# Fitting a minibinder to a KaiB domain

How does a small helical protein cover a surface that is both oily and polar? Nonpolar side chains gain from being shielded from water, but nearby charges and backbone groups need new partners when their water is displaced. Our site, on a KaiB domain-containing protein from Burkholderiales, poses this problem with a mixture of valines, isoleucines, threonines, arginines and exposed backbone.

Target sequence: MTDDPRVPDFVDLRLYVTGATPASARAVVNARRFCETHLAGRYRLEVLDIGEHVEQATIDQIVAAPTLIRLAPLPQRRFIGDLSDAERLRRGLDPMPALQGLPAAGVPQ

Starting binder, 65 residues: SPPSAKEAALFAKNRRRAIRILRRRAARDGDDEALDKADTIENHPGIIDPASIRFFLENTDEDDD

This is the structural model for those sequences.
Amino acid sequence: MTDDPRVPDFVDLRLYVTGATPASARAVVNARRFCETHLAGRYRLEVLDIGEHVEQATIDQIVAAPTLIRLAPLPQRRFIGDLSDAERLRRGLDPMPALQGLPAAGVPQ
Amino acid sequence: SPPSAKEAALFAKNRRRAIRILRRRAARDGDDEALDKADTIENHPGIIDPASIRFFLENTDEDDD
């Protein structure tokens, strides 16, 4: 796993869930599949249960679970729900979908 | 398994409360993200876990007045 801030396309993700509910389980599967398909070698995905991480969920202003947050690169992006719309994830999670090689935009400043 | 009628009614009530809080934030503070969250919860209730809405309501400083 690399978290070198000089890696231009690194994506830092946090997924909030409510245990093993059907929506949360689908979100975990969908997020992992997306990350390995499109972000292999350049992402970090942290999965947190909101009941076990109340303070962090409050800081992150979680309204509903599952919710995926792209913490880096900035600006932050948020996706409420089970992440079943893979195209929406692709557009929102990959910082360089159409503009390859944007170092300032692809690395959190 | 499908929720009971009581569980479904509670979720609907809590969902409306959360939407009101979020829309009030959007109007008061110019918080476009709160508006987007409210719209998602209103239009796509099947992709969220009902218990998470209760968590939000229990841990917000705002009332749903």

Every structure and effect described here comes from a computational prediction, with no measurement behind it.

At the start, L22 in the binder's helix 1 touches target V63. Helix 2 lies across target V63 and the strand bearing R78 and I80. A binder loop then reaches target T18 and A65, and helix 3 meets target I50, V54 and the V63–A65 loop. Each change is made to the binder and judged against the reference, meaning the best design so far.

## Helix 2 and the target's strand

We begin with K37->Q/G46->E, which is expected to give a much stronger binder. In helix 2, K37 hydrogen-bonds to the backbone of target Q61 and touches V63 and I80, but it also holds a positive charge near R78. Neutral Q37 keeps only the I80 contact, while binder E33 settles against R78. Loop position 46 just grazes target R26 before and after. Relief of charge repulsion is a plausible explanation, although the two changes are not tested separately. Both are carried forward in the new reference.

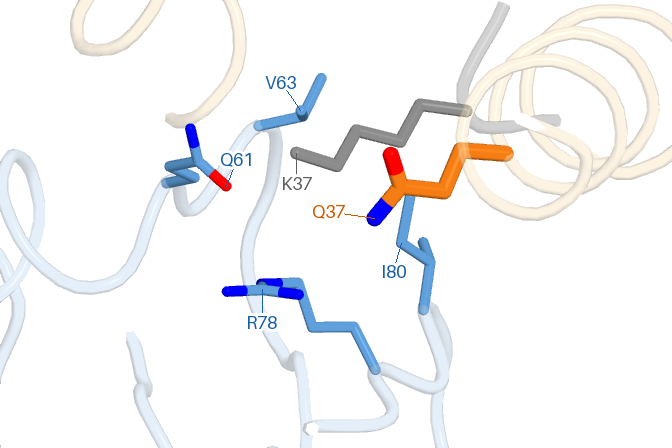
K37->Q with target Q61, V63, R78 and I80; in close-ups the old side chain is gray, the new one orange and target residues blue. These views use one predicted model apiece and draw its polar contacts as dashes; some don't hold up in repeat predictions, and the text doesn't count them.

With T40->W, the design ranks lower. T40 in helix 2 rests on target I80, and tryptophan keeps that contact while reaching R88. However, binder D36 loses its salt bridge to R88, and binder I47 loses side-chain contact with D82. The large ring may disturb more than it adds.

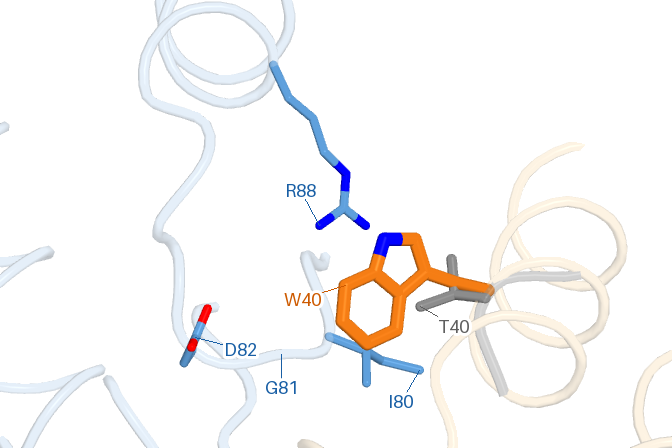
T40->W beside target I80, G81, D82 and R88.

Q37->L is predicted to be very harmful. Both side chains lie against target I80, so the contacts do not explain the drop. Perhaps a neutral amide tolerates this border between nonpolar and charged surface better than a branched hydrocarbon does.

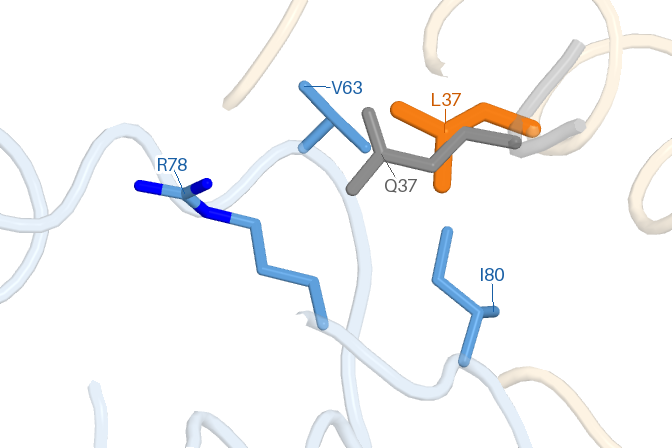
Q37->L near target V63, R78 and I80.

E33->Y makes the design far less likely to bind, by the model. From helix 2, E33 forms a salt bridge with target R78, lies against that residue and hydrogen-bonds to its backbone. Tyrosine gives all this up and touches G92 instead. Binder I53 gains contact with A64, but that seems poor compensation for a charge pair.

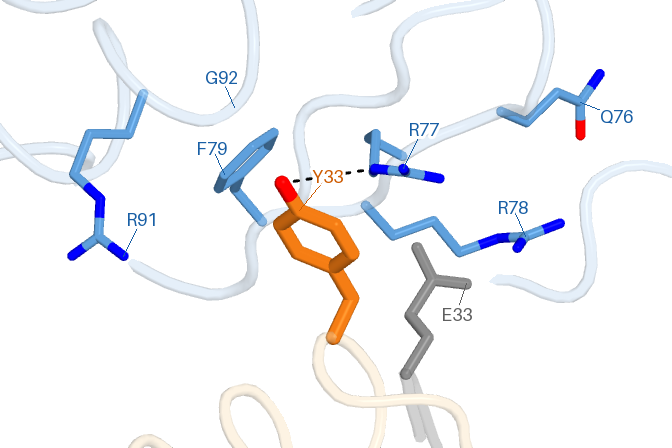
E33->Y with target Q76, R77, R78, F79, R91 and G92.

E33->P is also expected to hurt badly. Proline makes no lasting contact with the target, so the interactions with R78 vanish without replacement. It also lacks a backbone NH and could strain the helix, though losing the glutamate may be explanation enough.

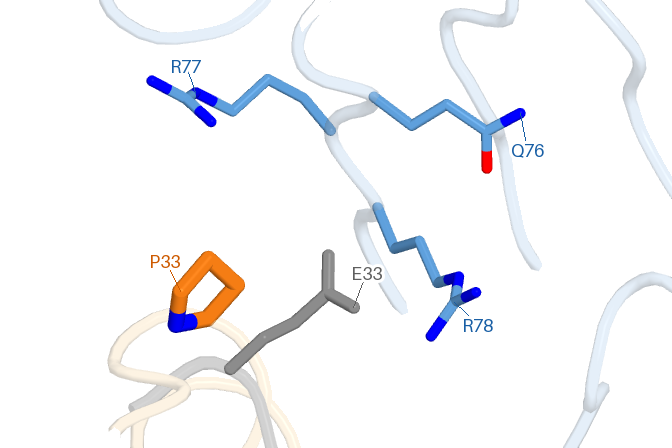
E33->P next to target Q76, R77 and R78.

## The binder's loop and the polar face of helix 2

D49->Y ranks far below the reference. In the binder's loop, D49 hydrogen-bonds to target T18, nestles against T18, T21 and A65, and pairs its backbone with that of A65. Tyrosine replaces these interactions with a contact to I50, and binder I47 loses its side-chain contact with D82. A short polar residue probably fits where the ring cannot.

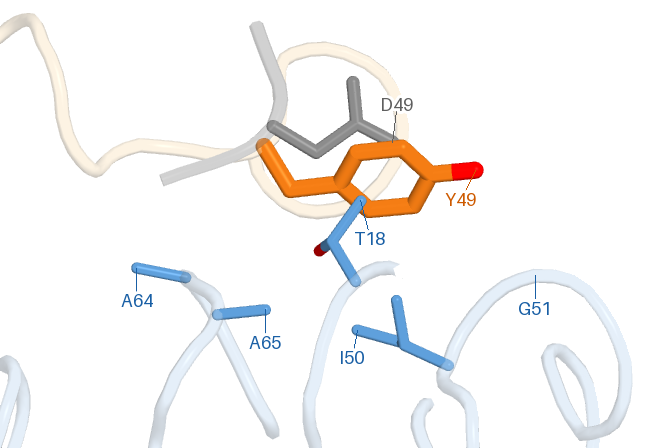
D49->Y with target T18, I50, G51, A64 and A65, the old binder laid onto the new pose.

Q37->K/T60->A is expected to be a much weaker binder. Lysine recovers its contacts with target Q61 and V63, along with its uncomfortable closeness to R78. Binder E33 loses its snug fit and backbone hydrogen bond to R78, and D36 loses its bridge to R88. Loop position 60 has no stable target contact in either form. Suspicion therefore falls on the lysine, although an indirect effect of alanine remains possible.

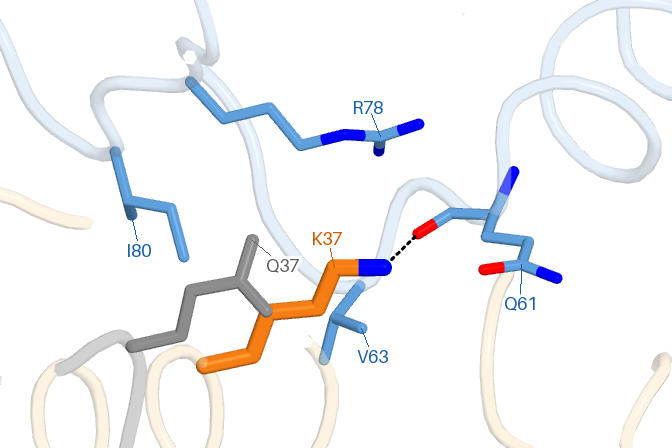
Q37->K among target Q61, V63, R78 and I80.

The pair E33->R/F56->Y is predicted to be harmful. R33 still touches target R78, but attraction becomes a meeting of like charges, and the bridge from binder D36 to R88 disappears. In helix 3, either ring at position 56 contacts target V63. Charge reversal is the likelier culprit, but this design alone cannot separate the changes.

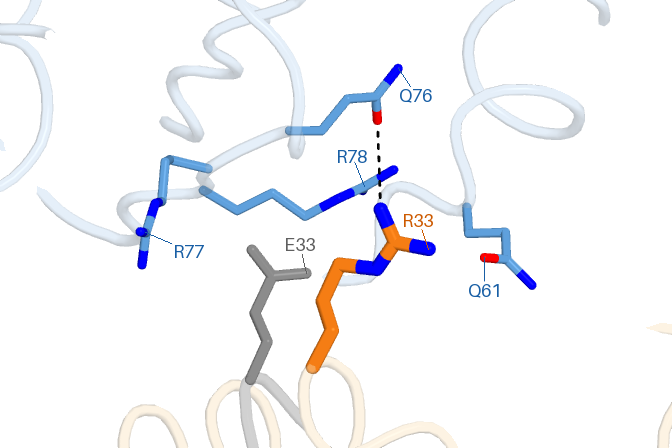
E33->R facing target Q61, Q76, R77 and R78.

## Along the target's V63–A65 loop

F56->M is predicted to be harmless, ranking about level with the reference, which stays as it is. Methionine covers target V63 as phenylalanine does. Apparently a flexible nonpolar chain can do this job without an aromatic ring.

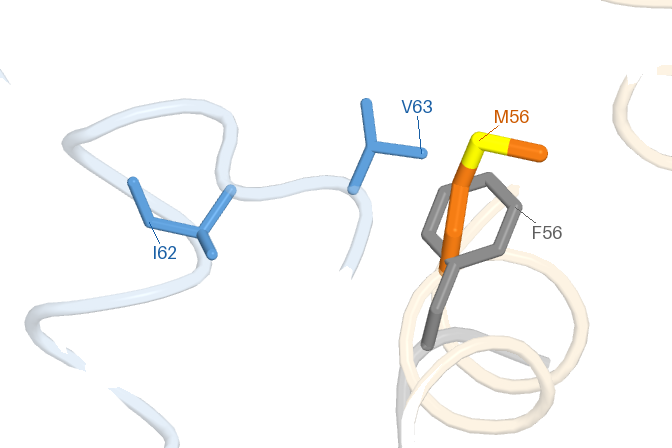
F56->M beside target I62 and V63.

For Q37->I/D49->T, the model finds binding far less likely. It cannot place the binder reliably, so there are no new contacts to interpret. The changes remove the amide beside target I80 and the carboxylate beside T18, putting a β-branched residue at each position. Either or both could be responsible.

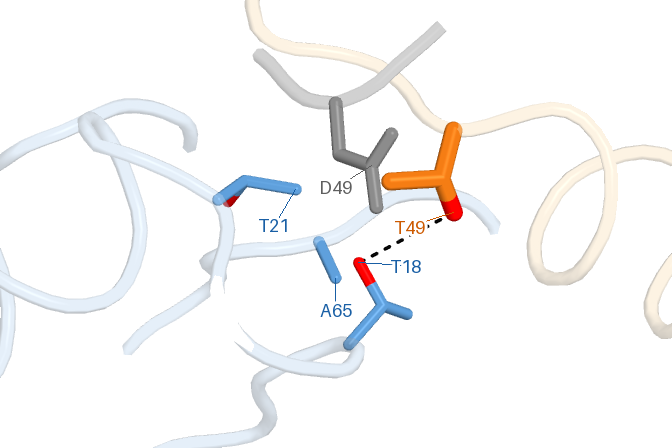
D49->T with target T18, T21 and A65.

L22->N/D49->N likewise ranks much lower, and its placement on the target is uncertain. Asparagine at 22 puts a polar group where leucine meets target V63. At 49 it preserves the approximate shape of aspartate but removes the charge and alters the hydrogen-bonding pattern. Since the changes come together, we cannot conclude that position 49 requires a charge.

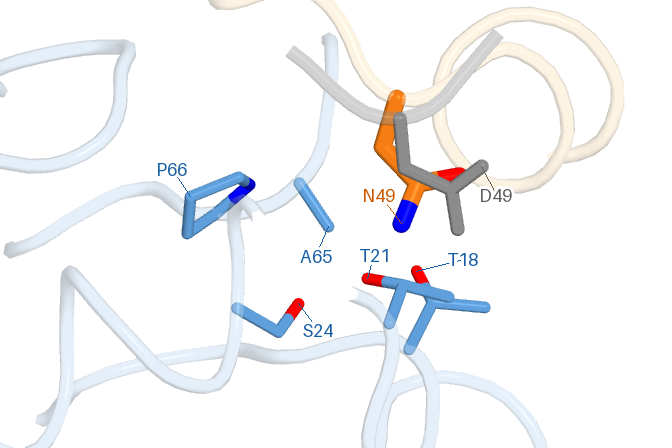
D49->N with target T18, T21, S24, A65 and P66, the variant laid onto the earlier design's pose.

S52->L is expected to hurt severely. In helix 3, S52 tucks against target A64 and A65 and hydrogen-bonds to the A65 backbone. With leucine, no dependable binding arrangement emerges. Leucine has no hydroxyl and needs more room, so it probably both loses the bond and crowds the target's loop.

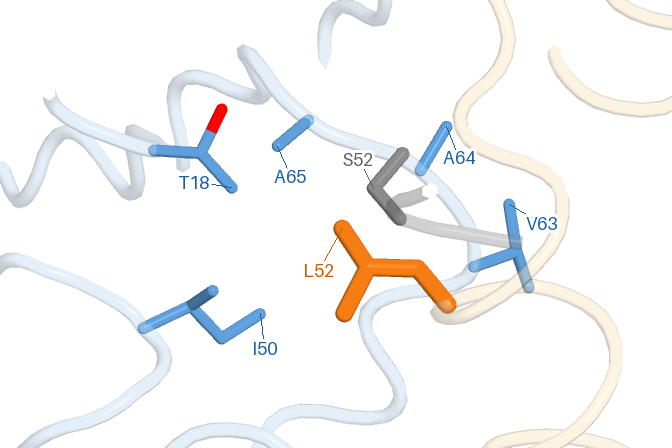
S52->L among target T18, I50, V63, A64 and A65.

I41->T yields a design expected to bind more weakly. Isoleucine in helix 2 sits against target I80, whereas threonine hardly reaches it. Both are β-branched, which suggests that the missing length and hydrocarbon surface are what matter.

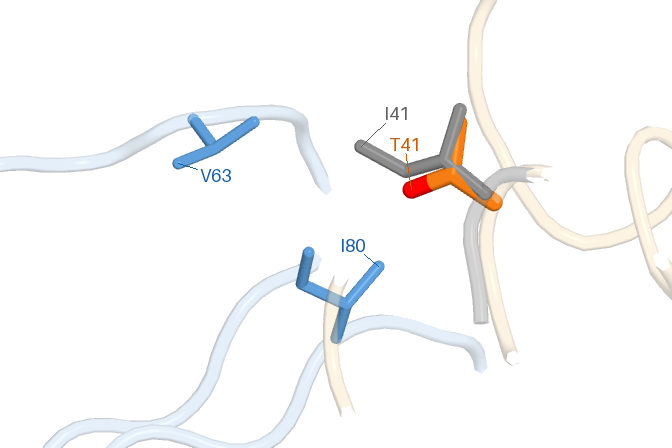
I41->T near target V63 and I80.

E33->N/D49->A ranks lower, and the binder shifts on the target. N33 keeps a hydrogen bond to the R78 backbone and touches R77, but cannot form a salt bridge. A49 loses the bonds to target T18 and A65 and only skims V63 and A64. Binder S52 also loses its bond to A65. New contacts, including binder A18 with V63 and binder R25 with Q61, apparently fall short of replacing the polar ones, though neither change can be blamed alone.

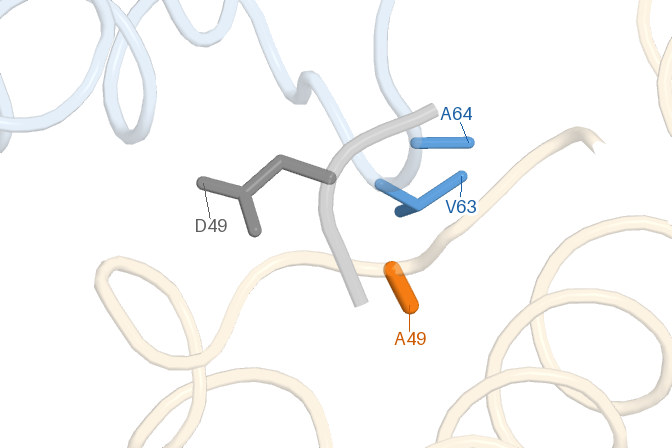
D49->A with target V63 and A64, the old binder laid onto the new pose.

## Side chains around V63, R78 and I80

F56->Y on its own is predicted to be helpful and becomes part of the reference. Tyrosine contacts target V63 just as phenylalanine does, and no new hydrogen bond appears, so the contacts leave the gain unexplained. The result does clarify E33->R/F56->Y: the two designs differ only at position 33, which ties that earlier loss to E33->R.

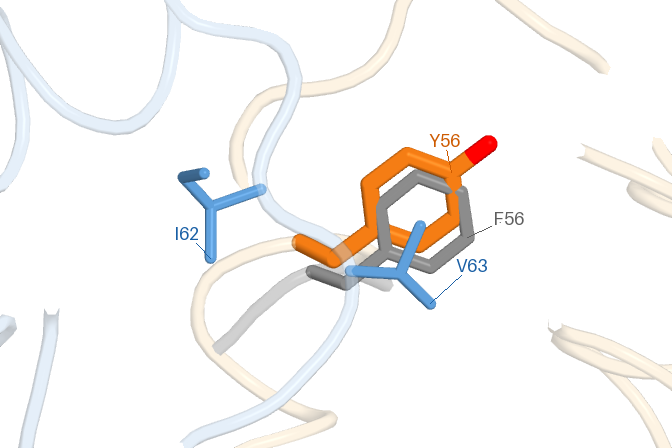
F56->Y beside target I62 and V63.

With L22->F, the design is much less likely to bind, by the model. Both residues reach target V63 from helix 1, and the contacts reveal no cause. The rigid ring may fit poorly between the binder's helices and the target, even though it is suitably nonpolar.

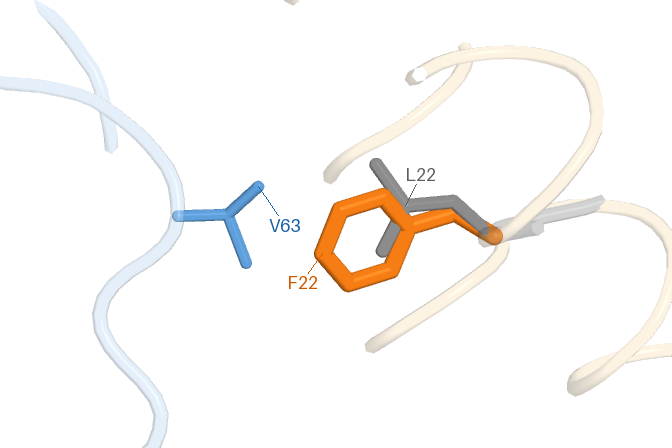
L22->F against target V63.

E33->L is predicted to do substantial harm. Leucine touches target Q61 and R78 but provides neither the salt bridge nor the backbone hydrogen bond. Binder Q37 picks up contacts with Q61 and V63, while I41 leaves I80. The backbone of the binder's loop also loses hydrogen bonds from E46 to target R26 and from I47 to target D82. As with the other replacements for E33, touching this region seems no substitute for matching its charge.

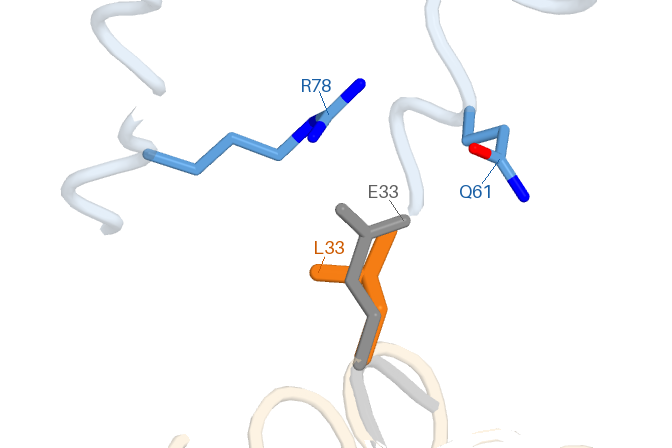
E33->L with target Q61 and R78, the old binder laid onto the new pose.

I48->Y is expected to help and is kept. In the reference, this loop isoleucine contacts target I80. Tyrosine spans both I80 and A64, and binder I41 regains contact with V63. The longer side chain plausibly fills the space between the target's strand and loop while sparing the polar interactions nearby.

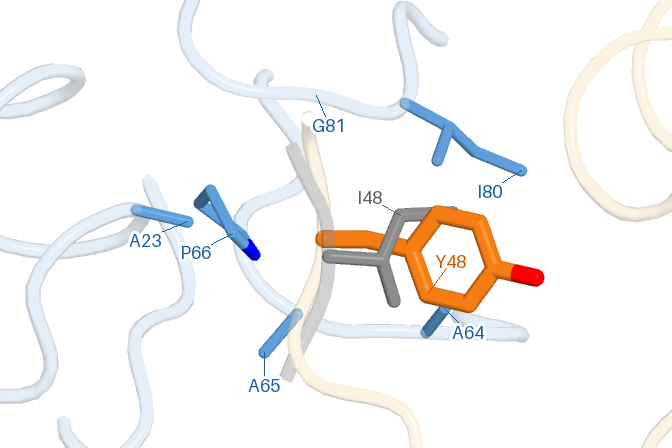
I48->Y among target A23, A64, A65, P66, I80 and G81.

## The interface as a whole

The best design overall carries K37->Q/G46->E/I48->Y/F56->Y. It ranks far above the start, and its interface is predicted with confidence.

Final sequence: SPPSAKEAALFAKNRRRAIRILRRRAARDGDDEALDQADTIENHPEIYDPASIRFYLENTDEDDD

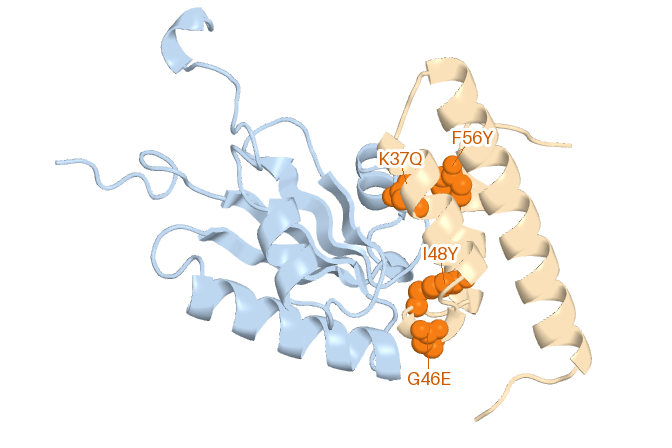
The whole final complex, with the target pale blue, the binder pale orange and side chains that differ from the start as orange spheres.

The predictions favor a well-fitted cover over target V63, A64 and I80. On the binder, that means leucine at 22, isoleucine at 41 and tyrosine at 48 and 56, with methionine about as acceptable as phenylalanine at 56. Binder I47 against target G81 and D82, and F55 against I50, G51 and V54, extend the modelled interface but remain unvaried.

Around that cover, the predictions favor specific polar partners. Position 33 calls for a glutamate facing target R78, and position 37 for a neutral glutamine beside it. Aspartate at 49 and serine at 52 supply compact hydrogen-bonding residues for target T18 and the A65 backbone. Binder D36 adds a salt bridge to R88, although its contribution is not isolated.

By the model, a binder should avoid positive charge near target R78, hydrophobic replacements at 33, 37, 49 and 52, bulky rings at 22 and 40, and a shorter, polar side chain at 41. Added bulk is favored at 48, where it reaches more of the target and leaves the surrounding hydrogen bonds and salt bridges intact.